The target is a LysM peptidoglycan-binding domain-containing protein from an Anaerolineae bacterium. Its site spans helices and loops, and the binder is an antibody Fv.

Target sequence: MQAKAEAAAQARDALGRGSQPVGTRGVLGGSERTHVVVAGDSLYKIAAHFYGNGNRWPEIFEANKDIIKNPRIIRPGQKLRIP

Starting design: VH: QVQLVESGGGLVQPGGSLRLSCAASGLSFKNFIMNWVRQAPGKGLEWVSVIFVAGKTYYADSVKGRFTISRHNSKNTLYLEMNSLRPEDTAVYYCARMPHPPSESSFVWGQGTTVTVSS VL: DIQLTQSPSSLSASVGDRVTITCQASQDVDDFLNWYQQKPGKAPKLLIYDIKNLQTGVPSRFSASGSGTDFTFTISSLQPEDIATYYCQHLWFSLDDPGTFGGGTKVEIK

The predicted pose of the binder on its target:
């Protein structure tokens, strides 16, 4: 219960409320690359890191609709596909 | 500061066509996610359409098949082509840029252009 | 798609009155609900973002609260310049619903 509330608070604004650079923990290379979400990440910041344009975040969201239901909410530990 | 100026509104008969433009000043228009939002007289705000950086578009059900959103990045201009216009399309049409997180929380709005569909 | 239902659709109040507007979402919107003010002939202006945070330059008489599906916007002491229509808004329910607005609440002075 407390861990869920803590994770929800950390994921509250995936589109821009993060303040820190994107962390990279997933497998890089091959035909599919991934990113493991860390605290402070947002889809906008992740897109800025991988694409040089944070407004490309919808491409990440579309690739991860099985994991992400609301583009404003991502949680530490989620493994996102980066197309 | 980004400014958005709409134009192309006017009086048109039902079944007619009209093309709205939105001139964007300032930075990097090609990097914006852009919207049209409309407001019928005495009514609330209604989202109409969005165009993404990569060019994908979405439309409200009320305008699908009749309206086309597009952009010309080198001219810093957003367009809304409106066909088969109906009286219920009468509204002020706002061009709106999505907020750039984390520093922005609001749409950036234009001043609006008025479309009146009437016999 | 998400629907936002505001109540009341209009109200009249005296200068100095406390005004309360409600917004109900058809689904849980988490913390991503905003409040806009629109004065006649003007584009909407953001007052409150993410449920309760005042936008820079917005007077402290404006406040809001809520969670889940039920949200409240309050003007603690109505002023003449607060004549406007107020909208709740949810950003990014889905890519084909990037900004859902409530139906609006028109606030007038008696």
């Amino acid at each position: 219960m407390q861990a869920k509330a803590e994770a929800a608070a950390q994921a509250r604004d995936a589109l821009g409320r993060g303040s820190q650079p994107v962390g990279t923990r997933g497998v890089l290379g091959g035909s599919e690359r991934t990113h493991v979400v860390v605290a402070g990440d947002s889809l906008y910041k992740i897109a800025a890191h991988f694409y040089g344009n944070g407004n490309r975040w919808p491409e990440i969201f579309e690739a991860n609709k099985d994991i992400i239901k609301n583009p404003r909410i991502i949680r530490p530990g989620q493994k996102l596909r980066i197309p | 500061q980004v400014q958005l100026v709409e134009s192309g509104g006017g009086l048109v008969q039902p079944g007619g066509s009209l093309r709205l433009s939105c001139a964007a000043s300032g930075l990097s228009f090609k990097n914006f996610i852009m919207n049209w939002v409309r407001q019928a007289p005495g009514k609330g705000l209604e989202w109409v359409s969005v165009i993404f950086v990569a060019g994908k578009t979405y439309y409200a059900d009320s305008v699908k098949g009749r309206f086309t959103i597009s952009r010309h990045n080198s001219k810093n201009t957003l367009y809304l082509e409106m066909n088969s216009l109906r009286p219920e399309d009468t509204a002020v049409y706002y061009c709106a840029r999505m907020p750039h997180p984390p520093s922005e929380s609001s749409f950036v709005w234009g001043q609006g252009t008025t479309v009146t569909v009437s016999s | 798609d998400i629907q936002l239902t505001q109540s009341p659709s209009s109200l009249s109040a005296s200068v100095g009155d406390r005004v309360t507007i409600t917004c109900q979402a058809s689904q849980d919107v988490d913390d991503f609900l905003n409040w806009y003010q629109q004065k006649p002939g003007k584009a909407p202006k953001l007052l409150i973002y993410d449920i309760k945070n005042l936008q820079t330059g917005v007077p402290s008489r404006f406040s809001a609260s809520g969670s889940g599906t039920d949200f409240t916007f309050t003007i603690s002491s109505l002023q003449p310049e607060d004549i406007a229509t107020y909208y709740c808004q949810h950003l990014w329910f889905s890519l084909d619903d990037p900004g859902t607005f409530g139906g609006g609440t028109k606030v007038e002075i008696k």

All structures and binding effects here come from computation, not experiment. Numbering is sequential along each chain. Binder residues are marked VH or VL, and unmarked residues belong to the target.

Initially, VH meets N55, R56 and P58, while VL covers helix residues W57, P58, F61 and E62 and the loop from P71 to I73. Each step mutates the working design, the best so far, and is compared with it.

## Step 1: VH position 33

What does VH I33F do?

Result: It is predicted to impair binding. VH I33 rests against P58, and the variant cannot be placed reliably. The larger ring may not fit there.

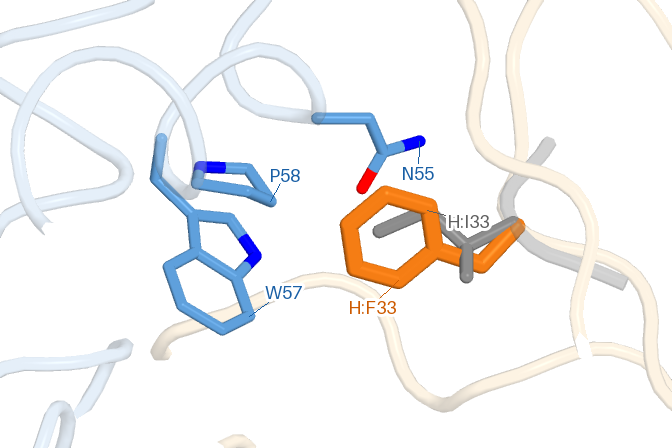
VH I33F overlaid near N55, W57 and P58, with the old side chain gray, the new orange and target residues blue. The close-ups each come from a single predicted structure, whose polar contacts are dashed; some don't hold up in repeat predictions, and the text doesn't count them.

## Step 2: VL position 92

How does VL W92A fare?

Result: The predicted effect is negative. VL W92 lies against W57, P71 and R72, a surface alanine is probably too small to cover. The variant's own placement is uncertain.

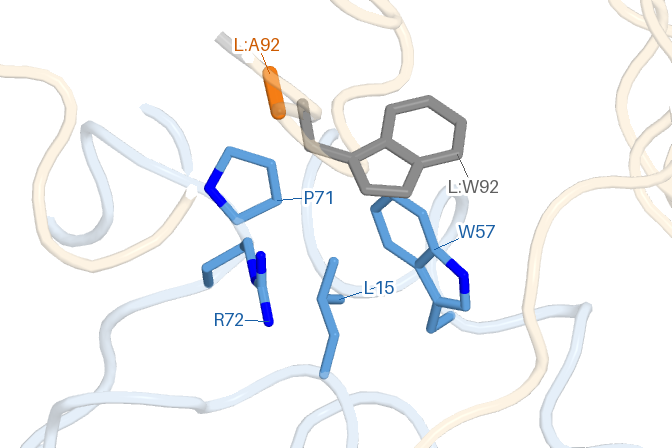
VL W92A overlaid near W57, P71 and R72.

## Step 3: VH position 100

What follows from VH H100Y?

Result: It is predicted to improve binding and joins the working design. The histidine's hydrogen bond to N55 gives way to tyrosine packing against Y44, W57 and R72, whose flat side chains plausibly suit a larger ring. Elsewhere, VH A54 meets E59, and hydrogen bonds form from the VH N31 backbone to N53 and from VL D30 to N70.

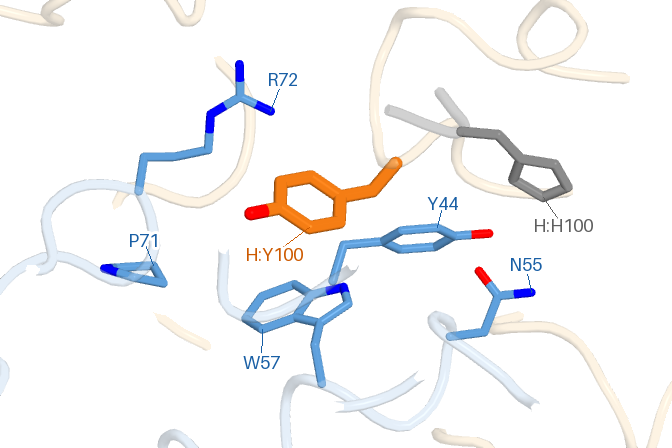
VH H100Y with Y44, N55, W57 and R72.

## Step 4: VH position 101

What happens with VH P101S?

Result: The predicted effect is strongly negative. VH P101 touches Y44, and no dependable complex emerges with serine. Proline may also stiffen CDR-H3 in a useful shape.

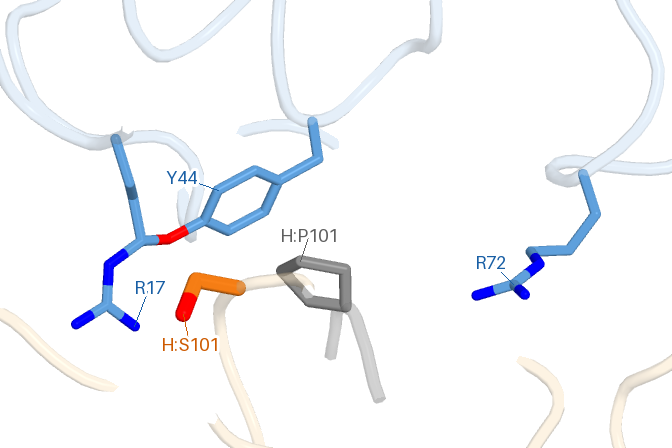
VH P101S overlaid near Y44 and R72.

## Step 5: VH 56 and VL 32

What do VH K56P and VL F32P do together?

Result: They are predicted to impair binding greatly. VH K56 forms a salt bridge with E62, and VL F32 lies against R72. The new contacts are uncertain, and either proline could remove an interaction or distort its loop.

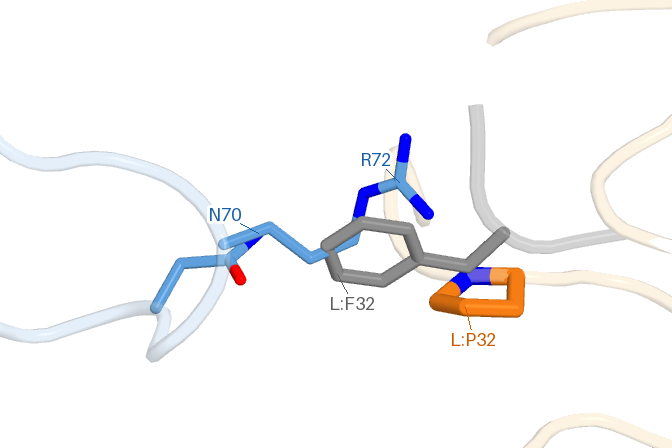
VL F32P with N70 and R72.

## Step 6: VL position 95

How does VL L95Q compare?

Result: A large negative effect is predicted. VL L95 nestles against W57, P58, F61 and E62. This largely nonpolar patch probably suits leucine better than polar glutamine, which yields no clear placement.

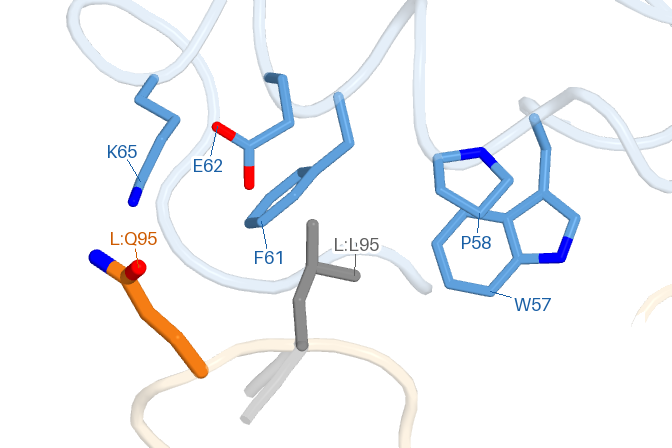
VL L95Q overlaid near W57, P58, F61 and E62.

## Step 7: VH position 53

What does VH V53A do?

Result: It is predicted to impair binding sharply. VH V53 sits against N55 and R56, which alanine may be too short to reach. How the variant docks is unresolved.

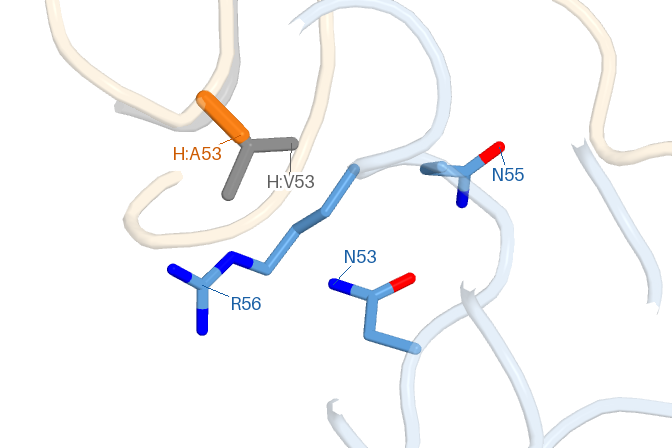
VH V53A overlaid near N53, N55 and R56.

## Step 8: VH positions 31 and 100

What if VH N31Y accompanies VH Y100P?

Result: The predicted effect is negative. VH N31 makes backbone hydrogen bonds to N53 and N55, whereas VH Y31 bonds to N53 and lies against N53, N55 and R56. VH P100 keeps the tyrosine's contact with W57 but loses Y44 and R72. The binder shifts, and VL L95 leaves W57. Neither mutation can be blamed alone.

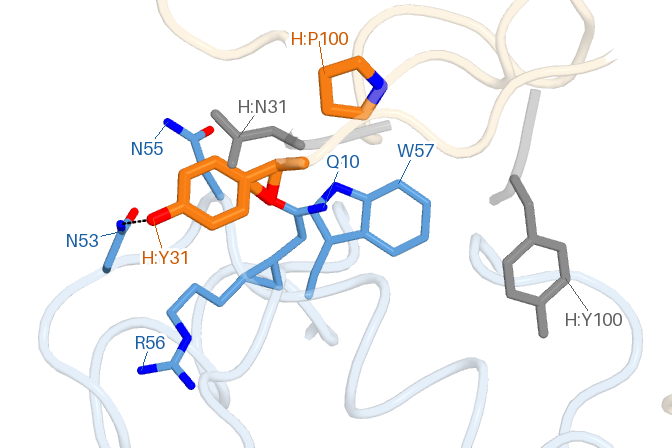
VH N31Y and VH Y100P with N53, N55, R56 and W57.

## Step 9: VH position 53

How does VH V53E fare?

Result: The predicted effect is strongly negative. Glutamate might seem a partner for R56, but no reliable arrangement replaces valine's packing against N55 and R56. Shape may matter more than charge here.

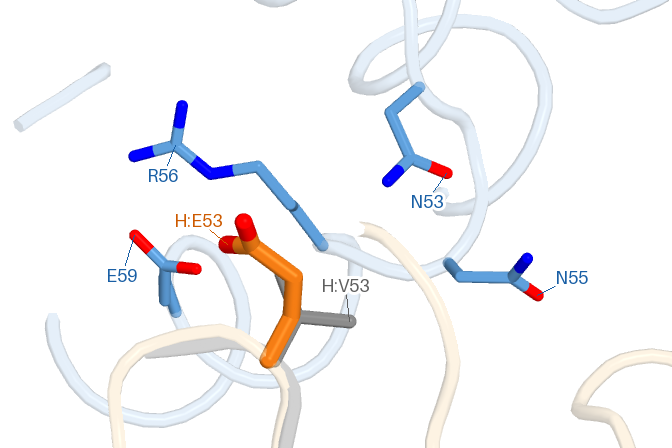
VH V53E overlaid near N55, R56 and E59.

## Step 10: VH 53 and VL 50

What comes of VH V53Y with VL D50Y?

Result: The pair is predicted to impair binding severely. One tyrosine may crowd N55 and R56, while the other removes the charge behind the VL D50 salt bridge to R72. Their effects cannot be separated, and the complex is poorly defined.

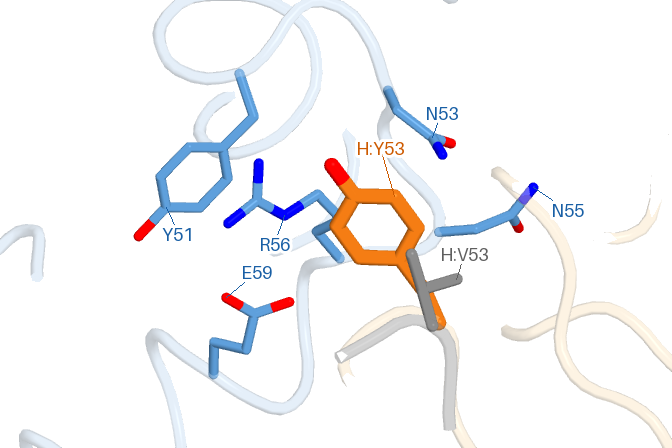
VH V53Y overlaid near N53, N55 and R56.

## Step 11: VH position 53

What happens with VH V53I?

Result: A large negative effect is predicted. Just one extra carbon beside N55 and R56 leaves the docking uncertain. Taken with alanine and glutamate, this suggests a close fit to valine's shape.

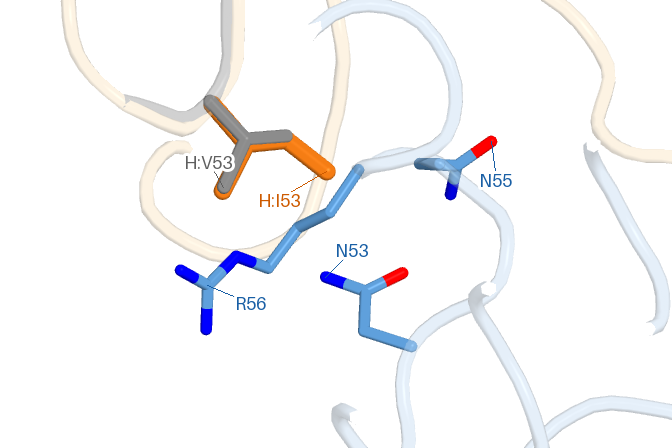
VH V53I overlaid near N53, N55 and R56.

## Step 12: VH 105 and VL 51

What do VH S105P and VL I51A do together?

Result: They are predicted to improve binding, and both are kept. Neither position touches the target steadily, before or after. Elsewhere, VL F32 gains packing with I73 and VL W92 with R72, while VL D30 loses its hydrogen bond to N70. Altered loop shape is a possible cause, but neither mutation can be credited alone.

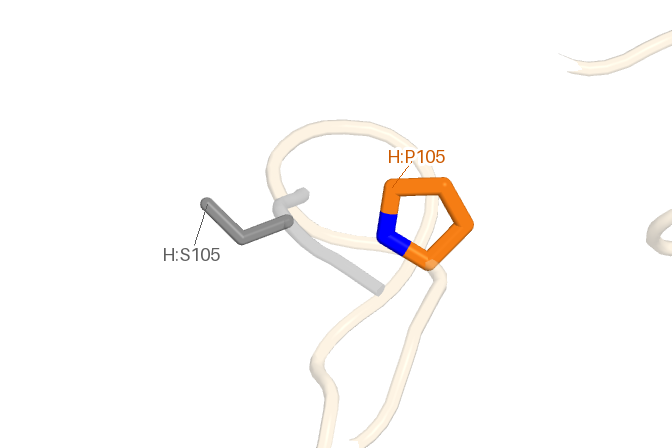
VH S105P, with no target residue close enough to draw.

## Step 13: VH position 54

How does VH A54P compare?

Result: It is predicted to impair binding greatly. VH A54 rests against E59, and proline gives no trustworthy placement. Its ring may strain the CDR-H2 backbone.

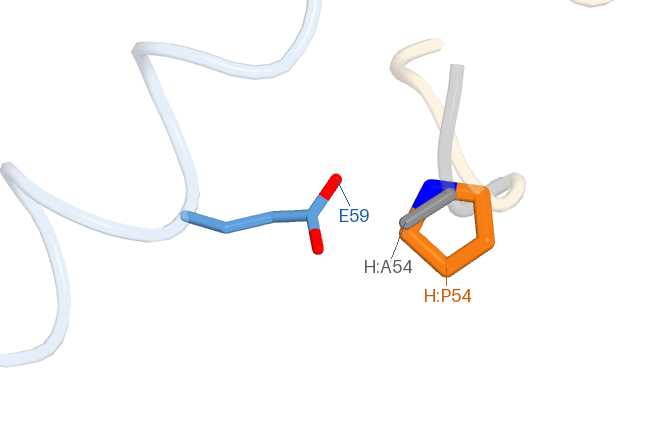
VH A54P overlaid near E59.

## Step 14: VL position 92

What follows from VL W92D?

Result: The predicted effect is strongly negative. VL W92 covers W57 and R72, while the aspartate's contacts cannot be established. As with alanine, losing the broad ring is the likely cost, despite a charge that could complement R72.

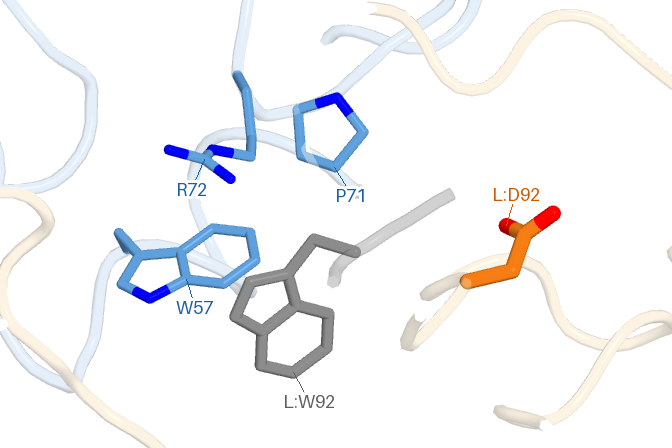
VL W92D overlaid near W57, P71 and R72.

## Step 15: VL positions 32 and 98

What if VL F32N accompanies VL P98V?

Result: Together they are predicted to impair binding sharply. VL F32 lies against R72 and I73, whereas VL N32 touches N70 and hydrogen-bonds to the K69 backbone. VL position 98 has no steady contact in either form.

The binder shifts, bringing VH P101 against W57 and P71, and VH P102 against S42. Meanwhile VH N31 loses N53, VH A54 loses E59 and VL W92 loses R72. The new contacts apparently do not compensate, and either mutation could be responsible.

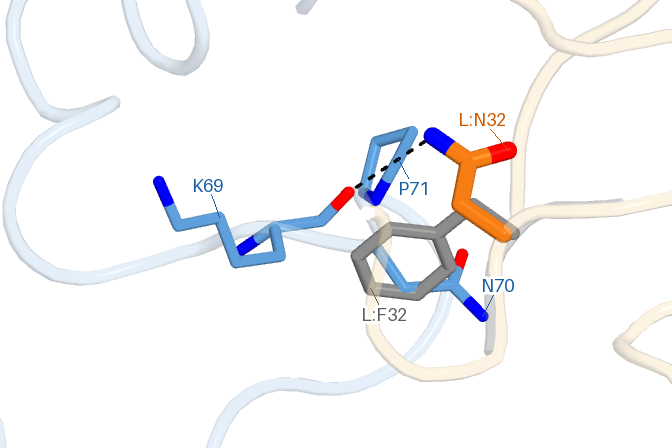
VL F32N with K69, N70 and P71.

## Step 16: VH 31 and VL 95

What comes of VH N31D with VL L95T?

Result: A large negative effect is predicted. VH N31 bonds through its backbone to N53 and N55, and VL L95 covers W57, P58 and F61. The variant's arrangement is unclear. Threonine may cover that patch poorly, but the added charge could also contribute.

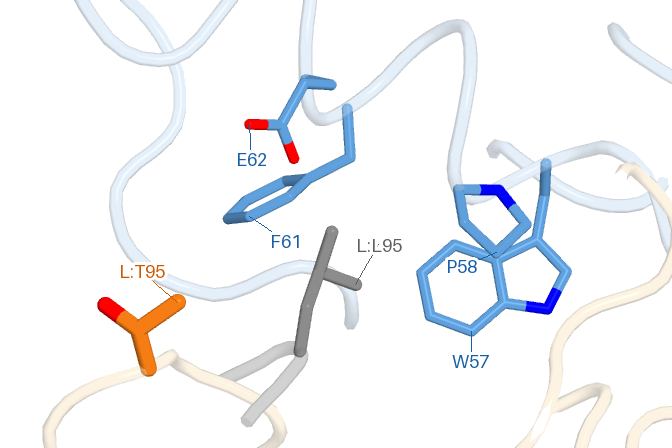
VL L95T overlaid near W57, P58, F61 and E62.

## Step 17: VH position 56

How does VH K56R fare?

Result: The predicted effect is positive, and the mutation enters the working design. Lysine forms a salt bridge with E62, yet arginine only grazes it. VH I33 gains packing against N55, but the contacts do not clearly explain the improvement.

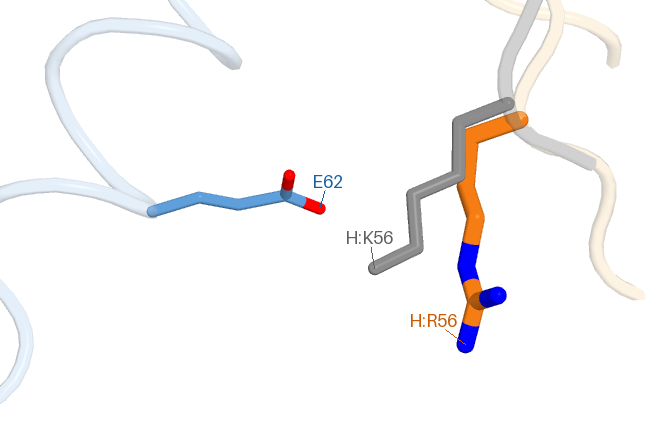
VH K56R with E62.

## Step 18: VL position 32

What does VL F32D do?

Result: It is predicted to impair binding severely. Aspartate stays against R72 and adds a salt bridge to it, but loses I73. VH Y100 also loses its R72 packing and its hydrogen bond to the P71 backbone, and VH I33 leaves W57. The charge pair apparently cannot replace the packing that the ring supports.

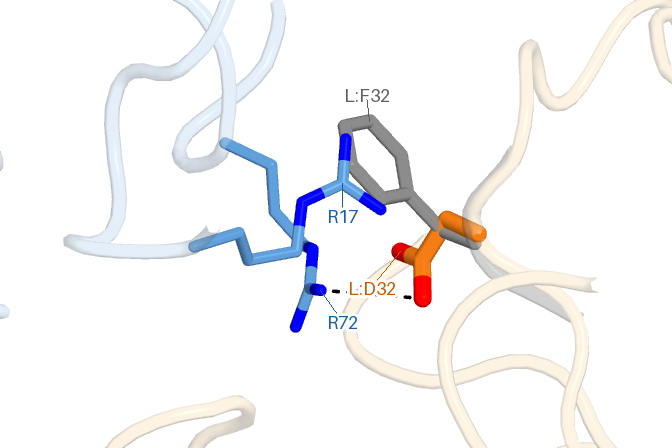
VL F32D with R17 and R72.

## What this target wants

The best design carries VH H100Y, VH S105P, VH K56R and VL I51A, and is predicted to bind far better than the start.

Final design: VH: QVQLVESGGGLVQPGGSLRLSCAASGLSFKNFIMNWVRQAPGKGLEWVSVIFVAGRTYYADSVKGRFTISRHNSKNTLYLEMNSLRPEDTAVYYCARMPYPPSEPSFVWGQGTTVTVSS VL: DIQLTQSPSSLSASVGDRVTITCQASQDVDDFLNWYQQKPGKAPKLLIYDAKNLQTGVPSRFSASGSGTDFTFTISSLQPEDIATYYCQHLWFSLDDPGTFGGGTKVEIK

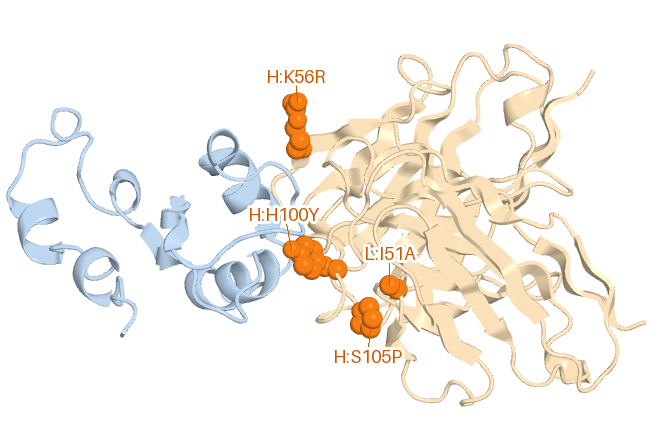
The final complex, with the target pale blue, the binder pale orange and mutated side chains as orange spheres.

The predictions favor aromatic rings around W57 and R72. VH Y100 and VL W92 reach both, while VL F32 covers R72 and I73, and acidic VL D50 supplies a salt bridge to R72. They also favor VH P101, which ends up against R72 with a backbone hydrogen bond, as VH S103 and VH E104 meet Y44.

Along N55 to E62, the predictions favor closely fitting nonpolar side chains: VH I33 against N55, W57 and P58, VH V53 against N55 and R56, small VH A54 at E59, and VL L95 over W57, P58, F61 and E62. VH F52 also touches P58 but is untested.

They disfavor trading the VL rings for charges, making VL L95 polar, enlarging VH I33 to phenylalanine or replacing VH V53 even conservatively. Every variant that puts proline at a contact position is also predicted to bind worse, although changes away from direct contact can help.